# Nanobody design against archaeal A-type ATP synthase subunit F

Target, subunit F: MAKEQVGNIAVVGERALVLGFRLIGVENSFMAEGKKGVEKLLELYKSKKYSLIMASENIKSDMDRKMLDTIETSTNPLVVFIPLPGGKEEESVSELAKRILGVDISG

Starting nanobody (numbered sequentially, not by an antibody scheme): EVQLVESGGGLVQPGGSLTLSCAASGFTFSLSRMAWYRQAPGKKRELVAGITIGGSTSYMDSVKGRFTISRDNAKNSVYLQMNSLRAEDTAVYYCARHSIDLRRNKFTTHWGQGTLVTVSS

Predicted complex (target, then binder):
Amino acid sequence: MAKEQVGNIAVVGERALVLGFRLIGVENSFMAEGKKGVEKLLELYKSKKYSLIMASENIKSDMDRKMLDTIETSTNPLVVFIPLPGGKEEESVSELAKRILGVDISG
Amino acid sequence: EVQLVESGGGLVQPGGSLTLSCAASGFTFSLSRMAWYRQAPGKKRELVAGITIGGSTSYMDSVKGRFTISRDNAKNSVYLQMNSLRAEDTAVYYCARHSIDLRRNKFTTHWGQGTLVTVSS
């Protein structure tokens, strides 16, 4: 009954975020920050190769409002902005993905 | 088979309230992120609200303070309480289930058929 969409995952952001995701097996993880981070995010978005893009929240600050509105309302790819770990709790990238996305990454 | 069945849509006056429900089956509900999306005529589908397996919630800016997403794992159901409804909230509302397999680089979304909400005086 439910319609299914399946696709690939990309990550873009700071070194700490990217290395964390690579450690757990996400091969399409791209180090880019600031304006280069915005450029990479848009490249990934427009490529149609991914159904989920996880981007550092810090990339938002370099995006104009029109661009950000487009990205934040997208459903394919779904773009999720990830806050960096290092707040109140020590948290693995696996735990961060589970908390923010609500998914189990085991398996 | 994954199934997502939305209900609770209808016609309501501005300022009114509706509760949407989504009955889920065919997967481990307590281990899935659930979300509500909406699509107005001529517009792209947009994420309205999401709820994690731990119960943490998120909302698009225009619905914060008016809409509340919740889940009941015992009933395999997710809900959207919509208060202070406005004409711009008119849309077909879709229940969605997200599944991530990071090791296999796989993101899966399952969609319900939708329930229509019309806000009109």
């Amino acid at each position: 009954m439910a319609k299914e969409q399946v696709g690939n995952i990309a990550v873009v952001g700071e070194r700490a975020l990217v290395l964390g995701f690579r450690l757990i097996g996400v091969e399409n993880s791209f180090m880019a920050e600031g304006k280069k981070g915005v450029e990479k995010l848009l490249e990934l978005y427009k490529s149609k190769k991914y159904s989920l893009i996880m981007a550092s929240e810090n990339i938002k600050s370099d995006m104009d409002r029109k661009m950000l509105d487009t990205i934040e309302t997208s459903t394919n790819p779904l773009v999720v902005f990830i806050p960096l770990p290092g707040g109140k709790e020590e948290e693995s990238v696996s735990e961060l993905a589970k908390r923010i996305l609500g998914v189990d990454i085991s398996g | 088979e994954v199934q997502l069945v939305e209900s609770g849509g209808g016609l309501v006056q501005p300022g009114g309230s509706l509760t949407l429900s989504c009955a889920a089956s065919g997967f481990t509900f307590s281990l899935s992120r659930m979300a509500w999306y909406r699509q107005a005529p001529g517009k792209k589908r947009e994420l309205v609200a999401g709820i994690t397996i731990g119960g943490s919630t998120s909302y698009m800016d225009s619905v914060k303070g008016r809409f509340t997403i919740s889940r009941d794992n015992a009933k395999n159901s997710v809900y959207l309480q919509m208060n202070s409804l406005r004409a711009e909230d008119t849309a077909v509302y879709y229940c969605a289930r997200h599944s991530i397999d990071l090791r296999r680089n796989k993101f899966t979304t399952h969609w319900g058929q939708g329930t229509l909400v019309t806000v009109s005086s």

All structures here are computed rather than measured, as is every judgment of whether a mutation strengthens, weakens or preserves binding.

## CDR3 and neighbouring CDR1

Round 1 makes Asp101Tyr and Lys106Thr in the starting nanobody and is predicted to impair binding. In CDR3, Asp101 only grazes target Ile9, while Lys106 rests against target Val6. The mutant cannot be placed reliably on the target, so its contacts offer no explanation, and both mutations are dropped.

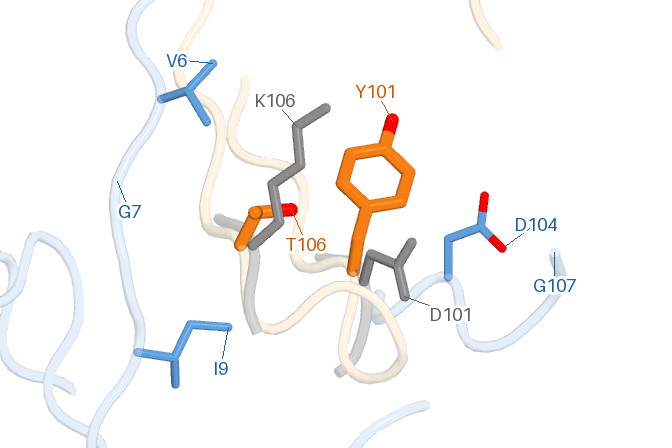
Lys106Thr and Asp101Tyr with target Val6, Gly7 and Ile9, showing old side chains in gray, new ones in orange and target residues in blue. Throughout, dashed lines are the polar contacts of just the one model drawn; the text follows the consensus of the predictions, so the two can differ.

In round 2, His98Arg with Arg103Val leaves predicted binding about the same. Arg98 keeps the histidine's contact with target Leu78 and adds a hydrogen bond to the backbone of target Thr75, while Val103 gives up a faint contact with target Ile24. Binder Arg104 also forms a salt bridge to target Glu4, but the added polar contacts bring no net gain, and the starting design stays.

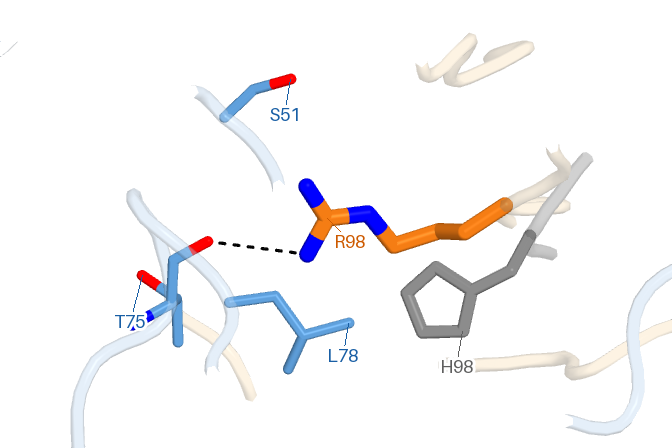
His98Arg beside target Ser51, Thr75 and Leu78.

Round 3 pairs Ser32Asn in CDR1 with His98Val and is predicted to impair binding severely. Ser32 hardly reaches target Gly102, whereas His98 lies against target Leu78. A short valine may fail to cover that leucine, though there is no dependable model of the complex to confirm it.

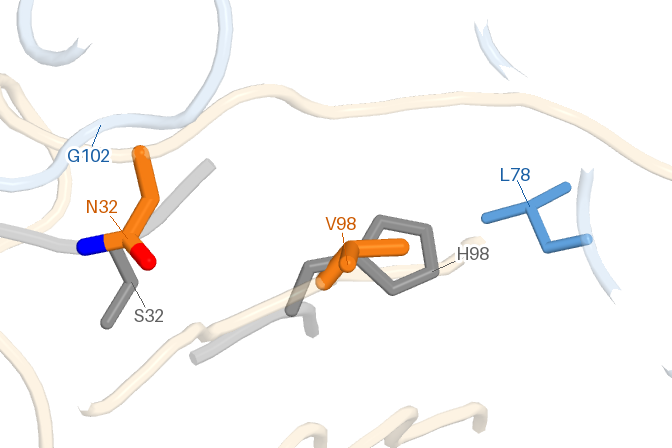
His98Val and Ser32Asn with target Leu78 and Gly102.

Arg33Phe and Ile100Val, in round 4, are predicted to improve binding. In CDR1, Arg33 touches target Leu101 and makes a backbone hydrogen bond with target Gly102; Phe33 merely brushes target Ile100. Binder Ile100 contacts target Leu52, Leu101 and Val103, of which the smaller valine keeps only Val103. The thinner contacts do not explain the gain. Both mutations are carried forward.

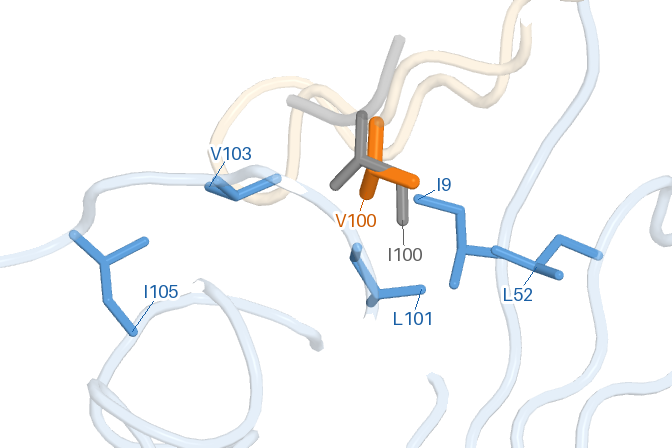
Ile100Val among target Leu52, Leu101 and Val103.

Round 5 adds Leu102Phe and Phe107Gln to that design, a pair predicted to impair binding. Leu102 touches target Ile24, and the larger Phe102 extends to target Ile9, Phe21, Val26, Met54 and Val103. Gln107 keeps the backbone bond to target Gly7 and hydrogen-bonds to target Ser51, but loses target Leu78. Placing a polar amide against target Ile9 and Leu52 may cost more than the new ring recovers.

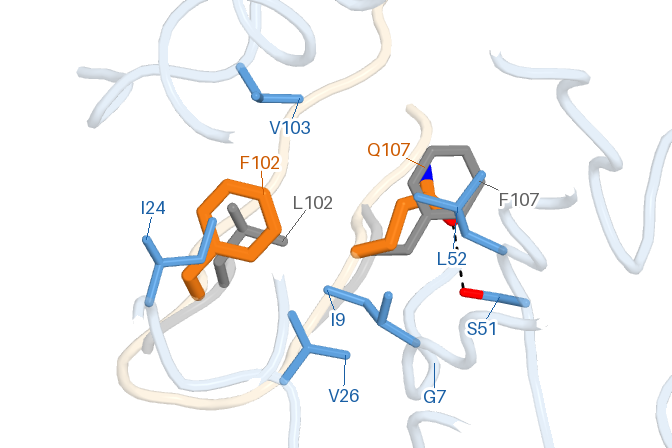
Phe107Gln and Leu102Phe with target Ile9, Ile24, Val26, Ser51 and Leu52.

For round 6, Val100Ile and His110Phe are predicted to impair binding. The restored isoleucine contacts target Leu52 and Leu101 in place of target Val103. Phe110 still lies against target Ala2 and Glu4 but cannot make the histidine's hydrogen bond to that glutamate. A nonpolar ring beside a carboxylate is a plausible cost, although either mutation could be responsible.

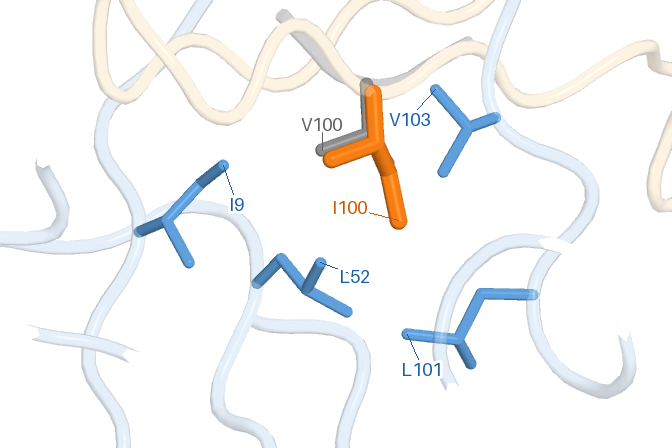
Val100Ile with target Ile9, Leu52, Leu101 and Val103.

## CDR3 along the target's N-terminal strand

Round 7, Arg103Met with Thr108Lys, is predicted to impair binding. Binder position 103 has little to do with the target as either residue. Thr108 touches target Glu4 and Val6, neighbours on one face of the strand, while Lys108 keeps only the valine. That loss may matter, and a new hydrogen bond from binder Lys106 to target Asn8 does not rescue the design.

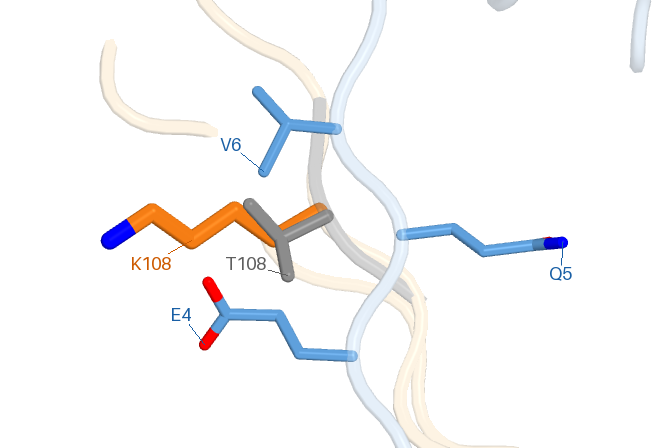
Thr108Lys alongside target Glu4, Gln5 and Val6.

Round 8 brings Asn105Gln and Lys106Glu, which are predicted to improve binding. Asn105 touches target Asn8 and bonds to the backbone of target Ile9. Gln105 pairs with Ile9 backbone to backbone and also hydrogen-bonds to the main chain of target Gly25 and Glu27. Glu106 leans on target Val6 as the lysine did. Glutamine's longer reach may tie CDR3 to the adjacent target loop, but the charge reversal could also contribute. Both join the best design so far.

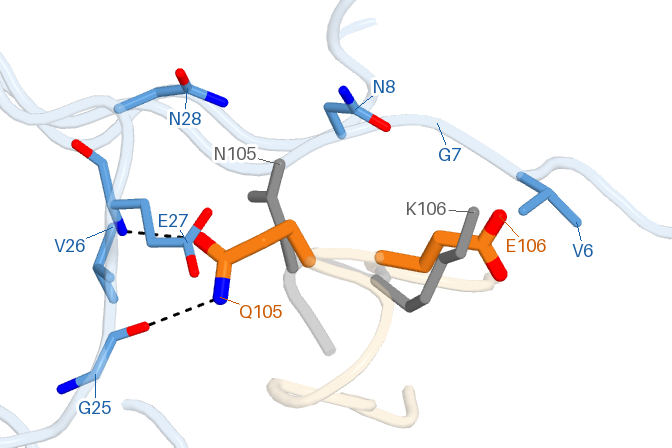
Asn105Gln and Lys106Glu with target Val6, Asn8, Gly25 and Glu27.

With Thr108Lys and Thr109Ile in round 9, predicted binding is essentially unchanged. This time Lys108 forms a salt bridge with target Glu4, and Ile109 adds packing against target Gln5 while keeping its backbone bond there. However, binder Val2 and His110 lose their hydrogen bonds to target Ala2 and Glu4, respectively. Gains and losses may cancel, and the pair is not kept.

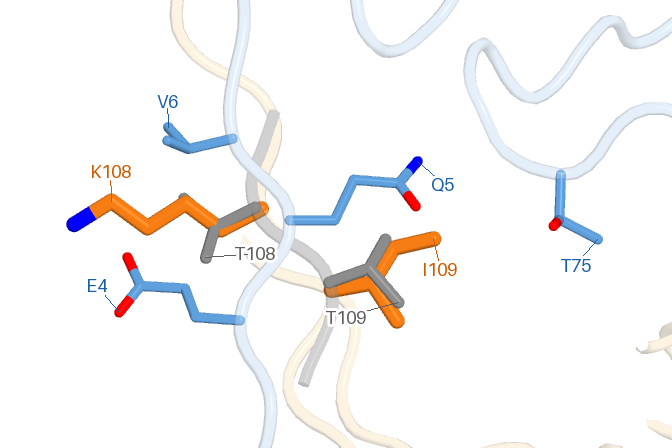
Thr108Lys and Thr109Ile with target Glu4, Gln5 and Val6.

Round 10 combines Thr109Ile with His110Thr and is predicted to improve binding. Ile109 again adds contact with target Gln5. Thr110 stays against target Glu4, without the histidine's hydrogen bond or its contact with target Ala2, and framework Arg45 gains a backbone hydrogen bond to target Thr75. Both new residues are beta-branched, which may suit an extended strand. The pair is carried forward.

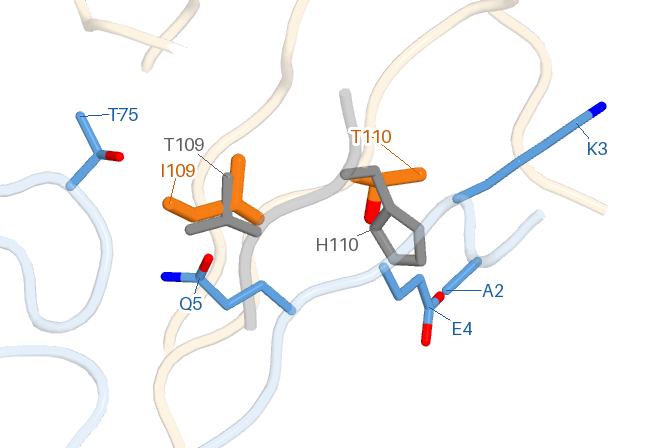
Thr109Ile and His110Thr with target Ala2, Glu4, Gln5 and Thr75.

In round 11, Thr108Asn and Thr110Glu are predicted to impair binding greatly relative to the best design so far. Both threonines touch target Glu4. Asn108 loses that contact, and Glu110 sets its own negative charge close to the target's. Repulsion is a likely cause, perhaps compounded by the loss of strand-favoring side chains.

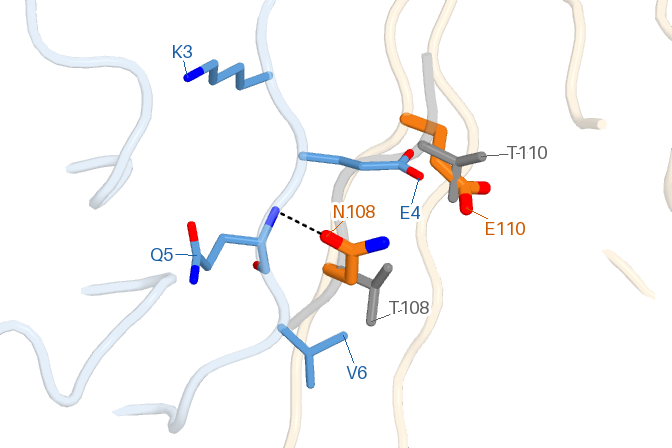
Thr108Asn and Thr110Glu beside target Lys3, Glu4, Gln5 and Val6.

Gln105Leu and Ile109Leu make up round 12 and are predicted to impair binding sharply. Leu105 touches target Val26 but loses the glutamine's hydrogen bonds to target Ile9, Gly25 and Glu27. Leu109 retains the backbone bond to target Gln5 without the isoleucine's packing. The exposed backbone of the target loop probably needs a polar partner, which leucine cannot supply.

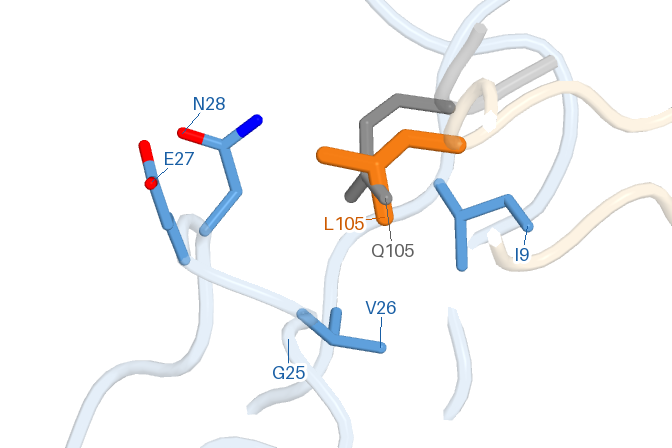
Gln105Leu with target Ile9, Gly25, Val26 and Glu27.

## The hydrophobic patch and loop beside the strand

Round 13 introduces Phe107Glu and Ile109Thr, which are predicted to impair binding severely. Phe107 sits among target Ile9, Ser51, Leu52 and Leu78, and Ile109 lies along target Gln5. No reliable bound arrangement emerges for the mutant. Burying a carboxylate in this mostly nonpolar patch would be expected to be costly.

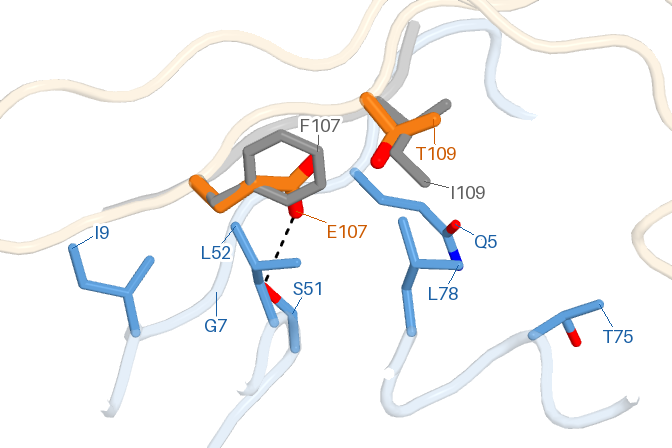
Phe107Glu and Ile109Thr with target Gln5, Ile9, Leu52 and Leu78.

In round 14, Glu106Arg with Phe107Tyr is predicted to impair binding by a wide margin. Arg106 keeps the contact with target Val6. Tyr107 trades target Leu78 for target Leu101 and hydrogen-bonds to the backbone of target Ile100, while framework Tyr37 and Arg45 lose hold of target Thr75. The hydroxyl may draw the ring out of position, though its effect cannot be separated from the charge reversal.

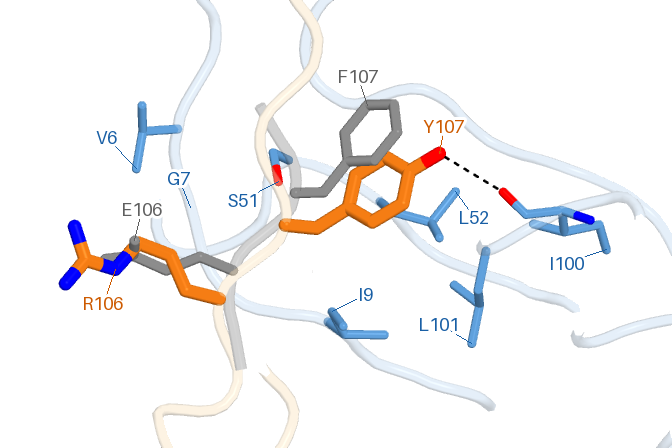
Phe107Tyr and Glu106Arg with target Val6, Leu52, Ile100 and Leu101.

Phe107His and Thr110His, in round 15, are predicted to impair binding strongly. His107 hydrogen-bonds to target Ser51 but loses target Ile9 and Leu78, and His110 touches target Lys3 where the threonine touched target Glu4. The whole nanobody settles differently, suggesting that a smaller, more polar ring anchors it poorly.

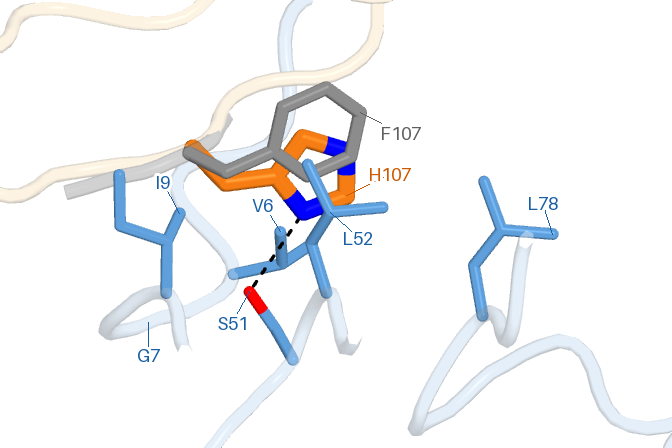
Phe107His among target Ile9, Ser51, Leu52 and Leu78.

Round 16 tests Gln105Ser with Phe107Leu, and the predicted impairment is large. The mutant has no trustworthy placement, so only the old contacts offer clues. Serine is probably too short to reach target Gly25 and Glu27, and leucine, though hydrophobic, may not fill the ring's space between target Ile9, Leu52 and Leu78.

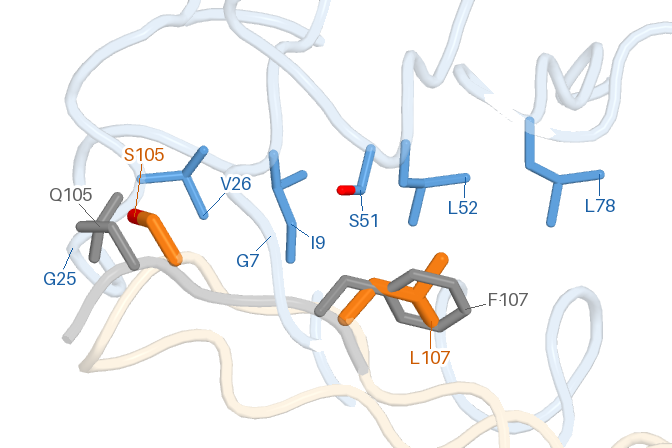
Phe107Leu and Gln105Ser with target Ile9, Gly25, Leu52 and Leu78.

Gln105Asn and Glu106Lys restore two starting residues in round 17 and are predicted to impair binding. Asn105 returns to target Asn8 and Ile9, giving up the bonds to target Gly25 and Glu27, while Lys106 still rests on target Val6. This mirrors round 8 and supports that pair without separating its members.

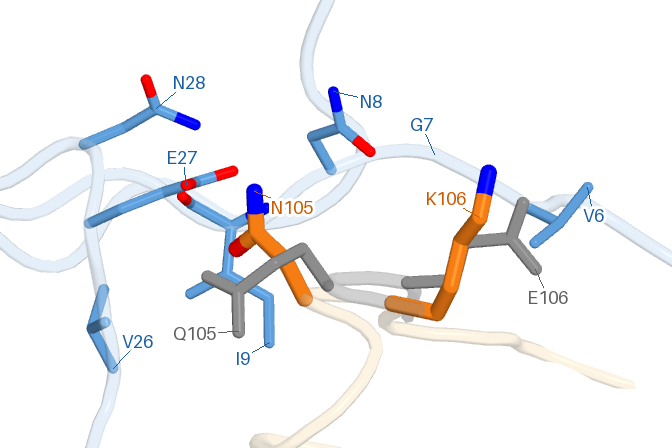
Gln105Asn and Glu106Lys with target Val6, Asn8, Ile9 and Glu27.

Round 18, Phe107Val with Ile109Thr, is predicted to impair binding heavily. The mutant complex is too uncertain to read contacts from. Valine presumably cannot span target Ile9, Leu52 and Leu78 as phenylalanine does, and threonine may forfeit the packing against target Gln5.

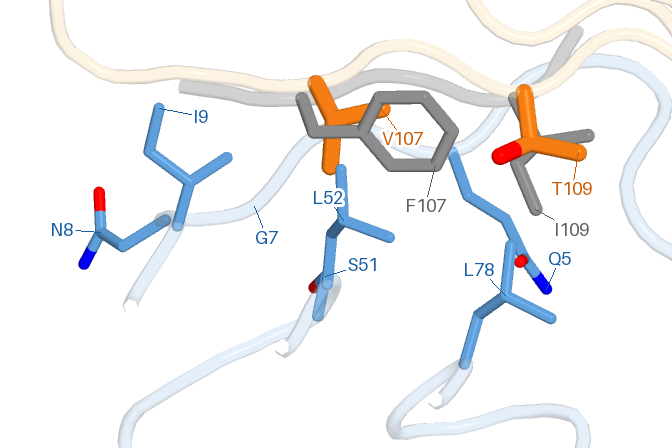
Phe107Val and Ile109Thr with target Gln5, Ile9, Leu52 and Leu78.

In round 19, Val100Ile and Gln105Gly are predicted to impair binding greatly. Binder position 100 moves from target Leu101 to target Ile9 and Val103. Gly105 preserves the backbone pairing with target Ile9 but has no side chain to reach target Gly25 and Glu27. Binder Leu102 and Glu106 also lose contacts, perhaps because glycine loosens CDR3.

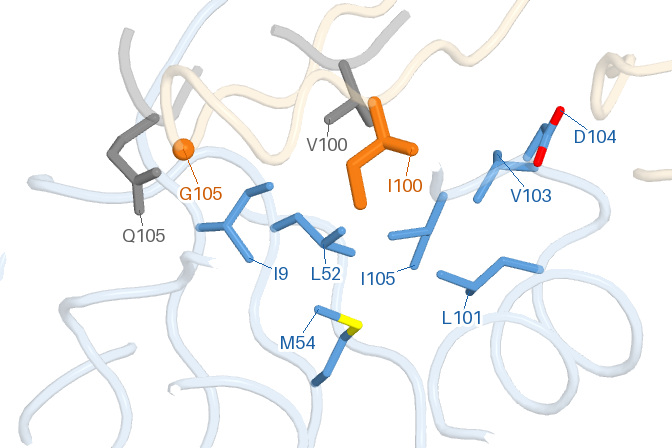
Gln105Gly and Val100Ile with target Ile9, Leu52, Leu101 and Val103.

## The whole interface

The best design overall comes from round 10 and carries Arg33Phe, Ile100Val, Asn105Gln, Lys106Glu, Thr109Ile and His110Thr. It is predicted to bind far better than the starting nanobody, with moderate confidence in the modelled interface.

Final nanobody: EVQLVESGGGLVQPGGSLTLSCAASGFTFSLSFMAWYRQAPGKKRELVAGITIGGSTSYMDSVKGRFTISRDNAKNSVYLQMNSLRAEDTAVYYCARHSVDLRRQEFTITWGQGTLVTVSS

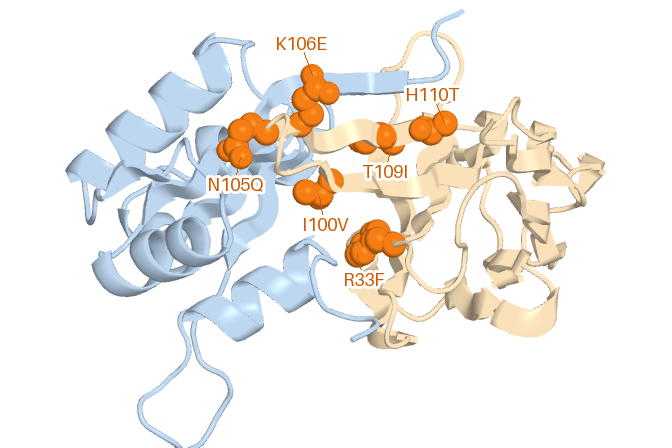
The final complex, with the target pale blue, the nanobody pale orange and side chains that differ from the start as orange spheres.

The predictions favor a binder that pairs with the target's N-terminal strand, with backbone bonds from binder positions 105, 107, 109 and 111 to target Ile9, Gly7, Gln5 and Lys3, respectively. They favor phenylalanine at 107, covering target Ile9, Leu52 and Leu78, and glutamine at 105, long and polar enough to reach the backbone of target Gly25 and Glu27. Every design that replaces either is predicted to bind less well, although each also carries a second mutation.

Around these anchors, the preferred binder has glutamate at 106, the beta-branched run Thr108, Ile109 and Thr110, and valine rather than isoleucine at 100, with framework Tyr37 and Arg45 against target Thr75. These preferences also rest on paired mutations. The predictions argue against smaller, polar or charged residues at 107, even tyrosine; against short or nonpolar residues at 105; and against a negative charge at 110, next to target Glu4.